Substitutions in a minibinder against a Brevibacterium McjB domain protein

The binder covered a patch where the target's helices lie beside several strands and an adjoining loop, a largely nonpolar surface with some polar side chains and exposed backbone. The target was the microcin J25-processing protein McjB C-terminal domain-containing protein from Brevibacterium, possibly just one domain of it. All structures and binding outcomes here were computed predictions, and none was measured experimentally.

Target sequence: MVVPRPSFNGGIIRRVRTLVTIGSAKLLATRRPATIEKILRRVAVRCRPATAESSLSLRRDVEALSVTCAGEGCLPRSIAICLLSAQAGLRWPTWKTGVTLEPFRAHAWVECGDKPIGEPKDFRAGDYLVTIEIGAGRDW

Starting binder, 71 residues: SEEKIAKGTKEAYDLFIAAGADSEAALEAAKEGFKEVMEEIEKSGKKLSEEEIRKKAFLATANYFIMIYAR

The predicted pose of the binder on its target:
């Protein structure tokens, strides 16, 4: 049984904006880690924390419009969610990257209130050595 | 110096290999992490302690590995 991708529930303008943002996230994901961090911190400094509900909705939109982001492309996926959140209302889920050692994994994801957004049920954020963490720059 | 940066990238490489990481990806990450820290130190002109350099090299390598693996 194949688990289907989410369907996109926006009009054409939102679809184009989301596609452009996904493309920007994919391009940024090819840059140096220091460049990615610098750009994302620059955006996040203007933002307040996002809600878990809005972040999950954006994740679904990104997965609906990009096969890479629905699958193995966790780095561009996580970046796209953050950029869309900032565009939608200056909101920012905490962006994280990290590695585990047993077994070895590398991952990029977002959190709201220390809860990972849209990750599998067995995802253990506590197992990761977090290498980059970018939270919203403004409180309430 | 270059020697201290290489030590930090090697420490990350060895750790990732021991944890079961793909050797080609770990080597690429070590190479890119080394280059990044070299460029950063040369550009900034800052004098860093040996420990700070090794830590920077380790984290840069880990981040490059994430980029390779998660892209």
């Amino acid at each position: 049984m194949v688990v289907p991708r989410p369907s996109f529930n926006g009009g054409i303008i939102r679809r184009v904006r989301t596609l452009v943002t996904i493309g920007s996230a994919k391009l940024l994901a090819t840059r140096r880690p220091a460049t990615i961090e610098k750009i994302l911190r620059r955006v996040a400094v203007r933002c307040r924390p996002a809600t878990a509900e809005s972040s999950l909705s954006l994740r679904r939109d990104v997965e609906a419009l990009s096969v890479t982001c629905a699958g193995e492309g966790c780095l561009p996926r996580s970046i796209a969610i953050c950029l869309l959140s900032a565009q939608a209302g200056l909101r920012w889920p905490t962006w994280k990257t990290g590695v585990t050692l047993e077994p070895f994994r590398a991952h990029a994801w977002v959190e709201c209130g220390d809860k990972p957004i849209g990750e599998p049920k067995d995802f253990r954020a506590g197992d990761y050595l977090v290498t980059i963490e970018i939270g919203a720059g403004r409180d309430w | 110096s270059e020697e201290k940066i290489a030590k930090g990238t090697k420490e990350a490489y060895d750790l990732f290999i021991a944890a079961g990481a793909d050797s080609e990806a770990a080597l690429e990450a070590a190479k890119e992490g080394f280059k990044e820290v070299m460029e950063e130190i040369e550009k900034s002109g800052k004098k860093l302690s040996e420990e700070e350099i090794r830590k920077k090299a380790f984290l840069a390598t880990a981040n490059y590995f994430i980029m390779i693996y998660a892209r």

Helix 3 of the binder supplied most of the starting interface, meeting target helix residues P33, C74 and L75 and the strands around T97, A106 and T131. Binder helix 1 and the loop after it lay against target loop residues L101 and F104, while helix 2 reached target R32. Each trial made one substitution in the reference, meaning the best design up to that point.

1. A70F replaced a helix 3 alanine whose backbone hydrogen-bonded to that of target C74 and L75. Given this substitution, the binder was predicted to bind far better, and the variant became the reference. F70 rested against target C74 and A106. Elsewhere, binder F58 gained target V99 and L129, and binder L59 gained T131, while binder L15, I66 and Y69 lost target L101, T131 and A106, respectively. The ring probably filled space that alanine had left empty, with some resettling of the binder.

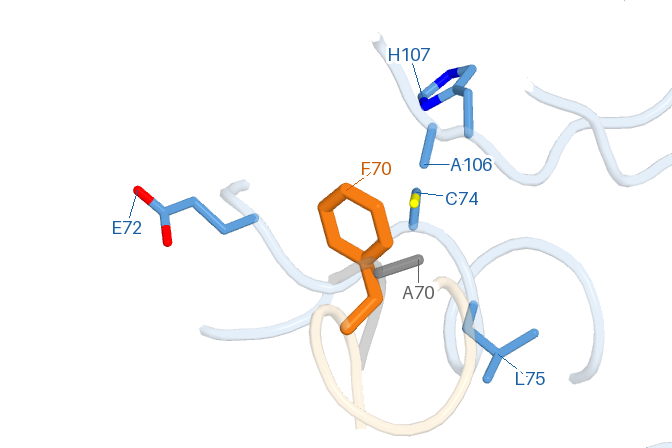
A70F near target C74, L75 and A106, with the old side chain gray, the new one orange and target residues blue. Here and below, any dashes link polar atoms that lie close in one sampled model; a bond that most other predictions lack is treated as absent in the text.

2. M67R changed a helix 3 methionine that lay against target P33. With it, the modelled association deteriorated sharply, and methionine was kept. The variant could not be placed reliably on the target. A long, charged side chain may have been hard to accommodate in this partly nonpolar recess.

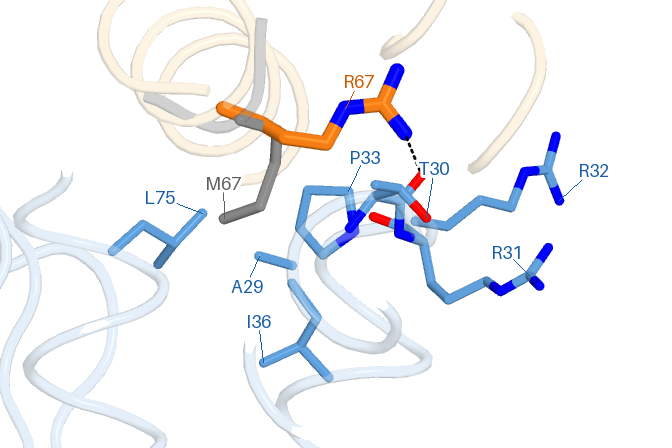
M67R beside target R32, P33, I36 and L75.

3. A21F altered a binder loop alanine in contact with target F104. The predicted consequence for complex formation was a large loss, so the reference stood. No dependable binding arrangement emerged. Although aromatic rings can stack, the space beside target F104 probably had room only for something small.

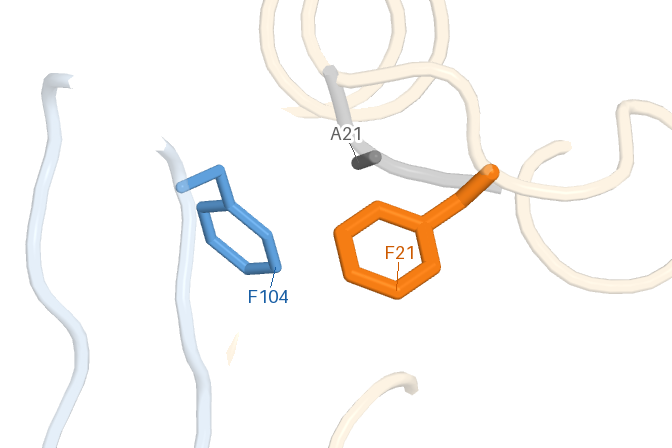
A21F next to target F104.

4. R71F replaced the binder's terminal arginine, which only grazed target A29 and T30. Against the target, this variant performed far worse than the reference in the prediction and was dropped. Its position on the target was uncertain, and the arginine's light contacts did not explain so large a loss.

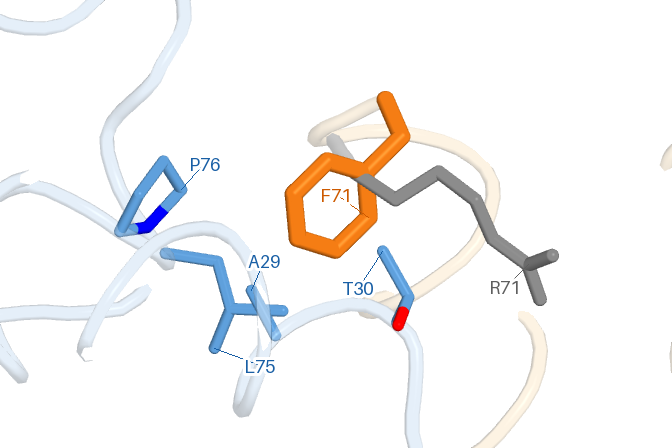
R71F near target A29, T30, L75 and P76, with the variant laid onto the earlier design's pose.

5. A19G removed the methyl group of a helix 1 alanine that touched target L101 and F104 and shared a backbone hydrogen bond with F104. Against the reference, it won on predicted binding and was carried forward with A70F. G19 kept only the hydrogen bond, while binder L15 and F58 both picked up target L101. Losing the methyl may have let the target loop settle closer to these larger nonpolar side chains.

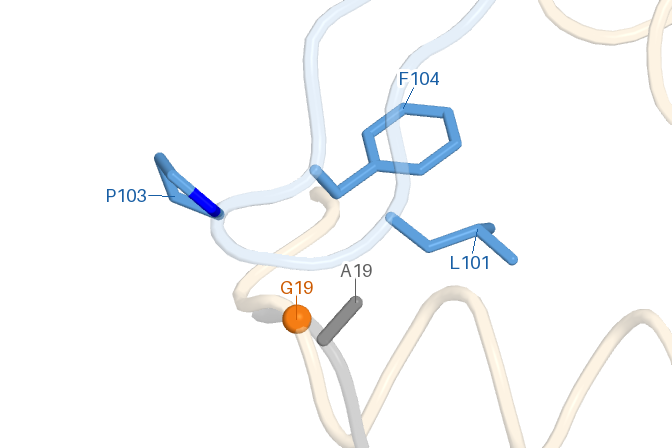
A19G beside target L101, P103 and F104.

6. I66K replaced a helix 3 isoleucine lying across target strand residues T97, G98 and V99. Given lysine here, the binder was expected to bind far worse, and isoleucine stayed. No trustworthy model of the complex resulted. The likely cost was burying a charge on a stretch of strand with no acidic partner.

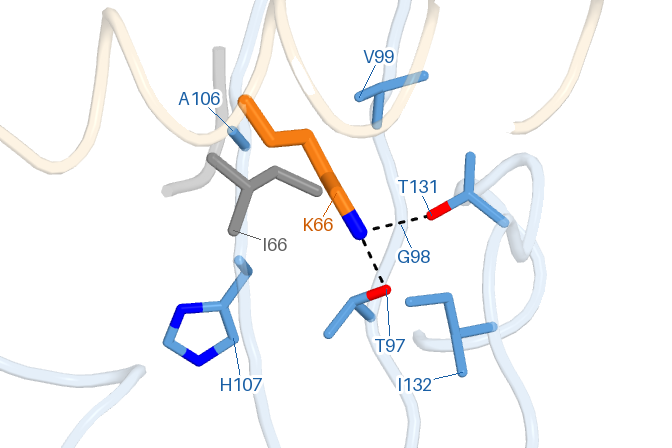
I66K over target T97, G98 and V99.

7. G19L added a side chain to the binder glycine whose backbone bonded to target F104. With leucine, the computed association fell off steeply, so glycine was retained. The binder found no well-defined placement. Together with trial 5, this suggested a tight approach to the target loop, where glycine fitted best, alanine was tolerated and leucine was too big.

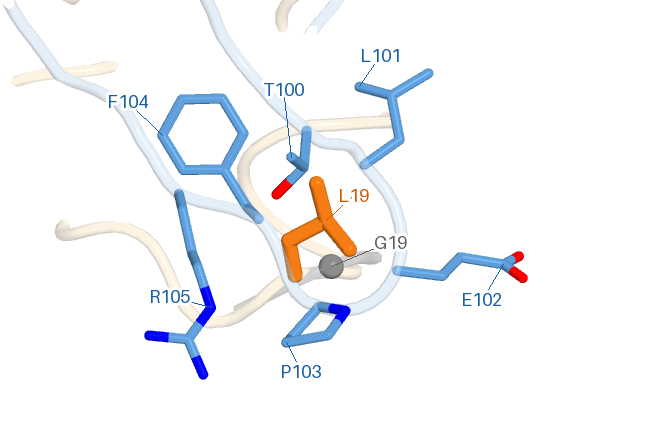
G19L near target L101, P103 and F104, with the variant superimposed on the earlier design's pose.

8. E39Q neutralized the helix 2 glutamate that formed a salt bridge with target R32. It made essentially no difference to predicted complex formation and was not adopted. Q39 had no consistent contact with the target. The salt bridge apparently contributed little, as is common when water competes for both charges.

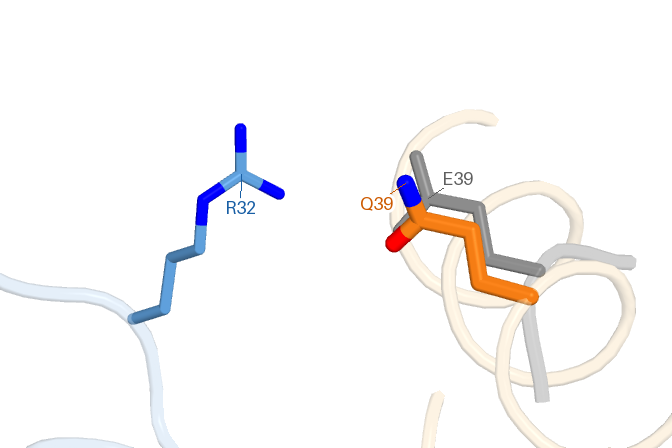
E39Q and target R32.

9. N63Y replaced a helix 3 asparagine that sat against target P33 and I132 and hydrogen-bonded to T131. In modelled binding to the target, the variant fared far worse than the reference and was discarded. Its contacts could not be assigned with confidence. Tyrosine was probably too bulky for the site and unable to reproduce the short amide's hydrogen bond.

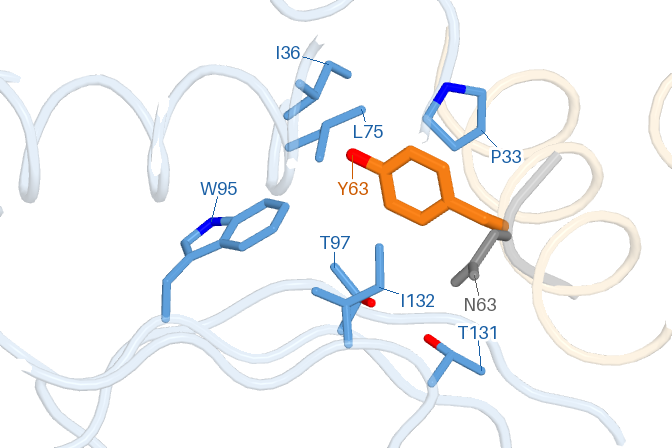
N63Y among target P33, T131 and I132.

10. I66L exchanged the binder isoleucine on target T97, G98 and V99 for its isomer. Against the reference, it lost on predicted binding and was set aside. L66 kept target T97 but otherwise met L75, A106 and H107, and binder F65 lost target A106. Moving the branch outward by one carbon seemed to redirect the side chain and disturb its neighbor, so shape appeared to matter as well as nonpolar character.

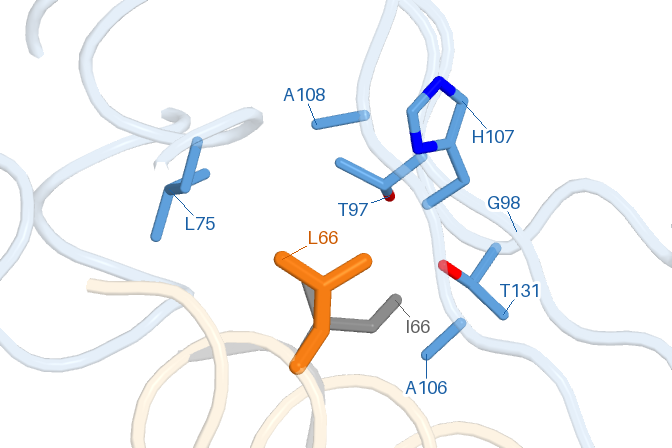
I66L among target L75, T97, G98, A106 and H107.

11. F65W enlarged a helix 3 ring that contacted target F104 and A106. Given tryptophan, the binder was predicted to bind about as well as before, and the reference kept phenylalanine. W65 touched the same target residues. Either aromatic side chain apparently covered this patch, and the extra ring found no new partner.

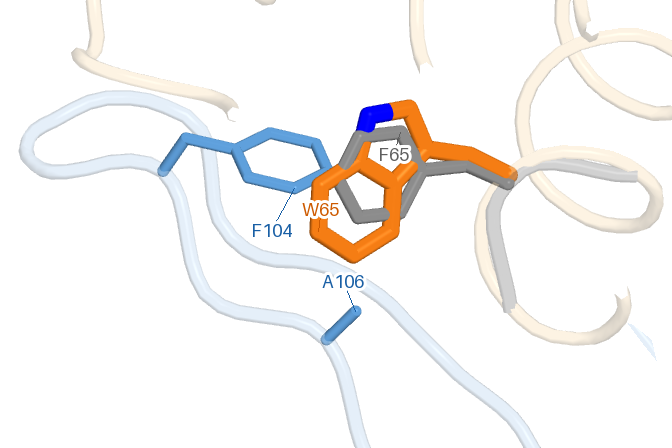
F65W against target F104 and A106.

12. R71V shortened the binder's terminal arginine, which in this reference rested on target T30. With valine, the predicted association weakened greatly, and arginine remained. V71 touched target A29 instead, and binder L59 lost target T131. Since phenylalanine had also done badly, this end of the chain may prefer a flexible, polar or charged residue, though the contacts did not establish why.

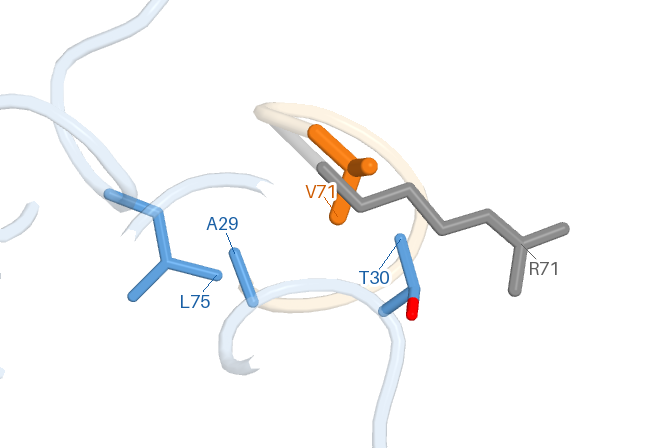
R71V near target A29, T30 and L75.

13. N63G removed the binder side chain that contacted target P33 and I132 and hydrogen-bonded to T131. The computed effect on complex formation was a large loss, leaving the reference unchanged. G63 only brushed target T97, T131 and I132. Binder F16 lost target L101, and binder G19 and A21 both lost F104. Binder L59 gained target L129, and binder E32 formed a salt bridge with target R32, but binder K35 brought a like charge near that same arginine. These scattered changes suggested that the asparagine helped position the whole binder, and glycine may also have loosened helix 3.

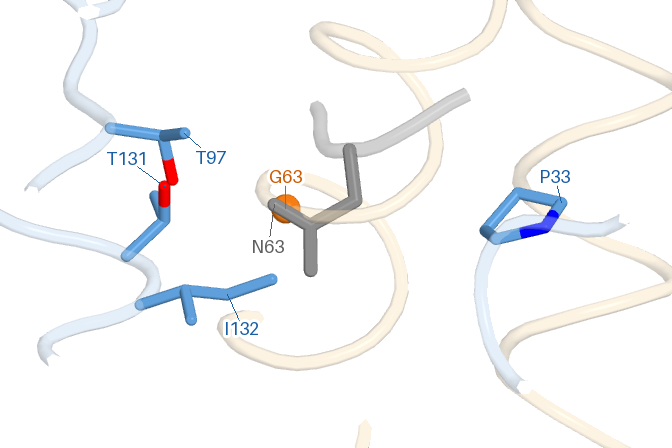
N63G beside target P33, T97, T131 and I132.

14. I66Y put an aromatic ring in place of the binder isoleucine covering target T97, G98 and V99. Against the target, the variant was predicted to perform far worse than the reference and was not kept. No reliable bound arrangement was found. Read alongside lysine and leucine, the result pointed to a snug site suited to isoleucine's compact, nonpolar shape.

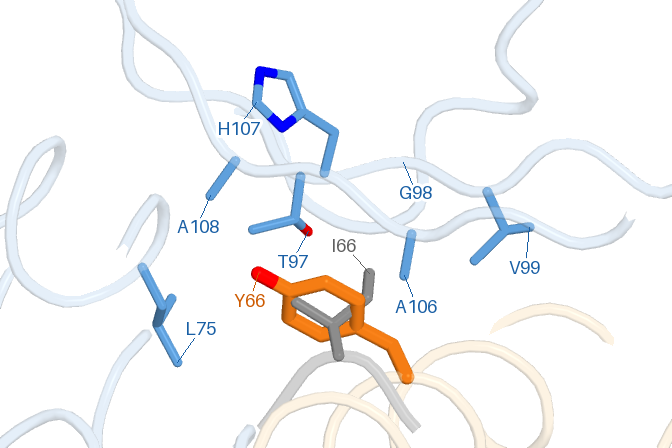
I66Y near target T97, G98, V99 and A106.

15. F70W enlarged the binder phenylalanine lying against target C74 and A106. Against the reference, it lost heavily on predicted binding, and phenylalanine stayed. W70 retained both partners, reached target E72 and hydrogen-bonded to the backbone of A106, so the contacts alone did not explain the loss. The larger ring may have strained a site that phenylalanine already filled.

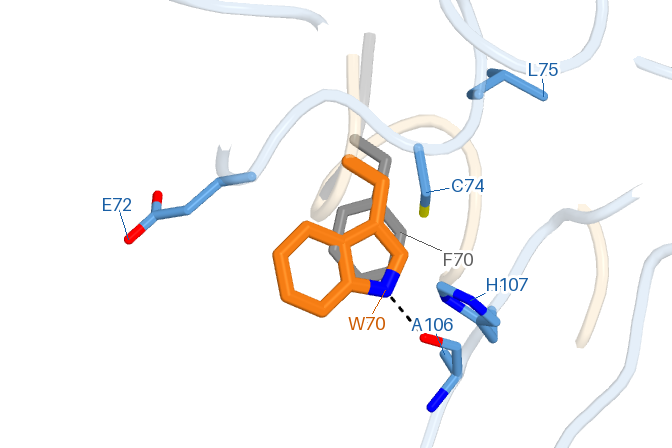
F70W among target E72, C74 and A106.

16. M67Q placed an amide at the helix 3 position where methionine now touched target P33, I36 and L75. Given glutamine, the binder was predicted to bind better, and this variant became the reference. Q67 kept target P33 and L75 and hydrogen-bonded to the backbone of A29, T30 and R31. Contact with target I36 disappeared, as did that between binder I66 and target V99. Glutamine, close to methionine in length, probably satisfied exposed backbone groups without the extra size and charge of arginine.

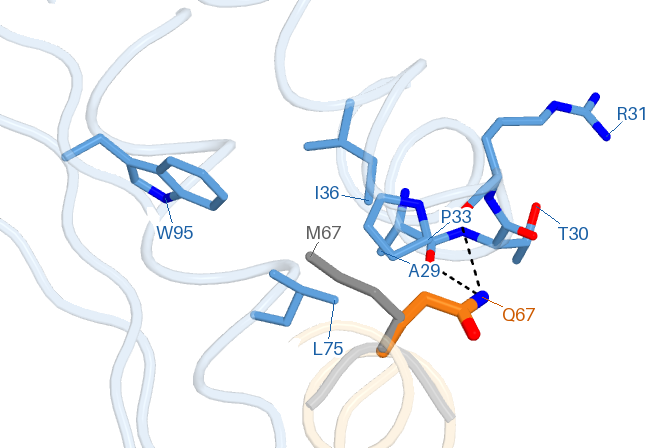
M67Q beside target A29, T30, R31, P33 and L75.

The best design overall was A19G+M67Q+A70F. It was predicted to bind far better than the starting design, and its interface was modelled with confidence.

Final binder: SEEKIAKGTKEAYDLFIAGGADSEAALEAAKEGFKEVMEEIEKSGKKLSEEEIRKKAFLATANYFIQIYFR

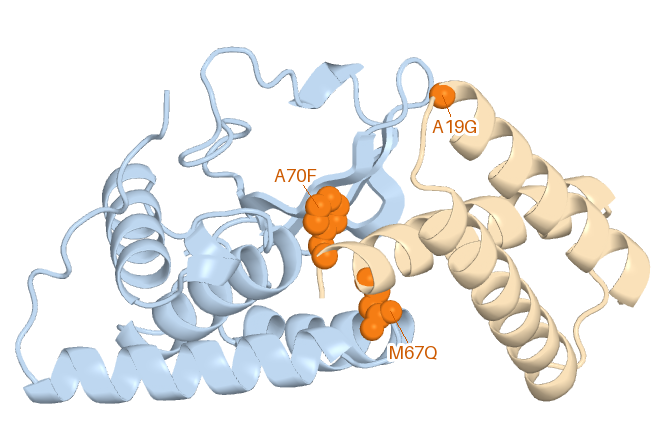
The whole final complex, with the target pale blue, the binder pale orange and the substitutions A19G+M67Q+A70F marked by orange spheres.

Against this target, the predictions favored an interface carried by binder helix 3, with closely fitted side chains at positions 63, 66, 67 and 70. The preferred residues were asparagine at 63 to hydrogen-bond with target T131, isoleucine at 66 over the strand at target T97 and G98, glutamine at 67 to reach the target backbone from A29 to R31, and phenylalanine at 70 against target C74 and A106. Facing target F104, the predictions favored small binder residues, glycine at 19 and alanine at 21, with binder L15, F16 and F58 gathered around target L101. Binder position 65 accepted either phenylalanine or tryptophan, and the salt bridge from position 39 appeared dispensable.

In the binder, the predictions argued against a positive charge at 66 or 67, bulk at 19 or 21, and either enlarging or removing the side chain at 63. They also disfavored leucine or tyrosine at 66, tryptophan at 70 despite its added contacts, and a nonpolar replacement for the terminal R71.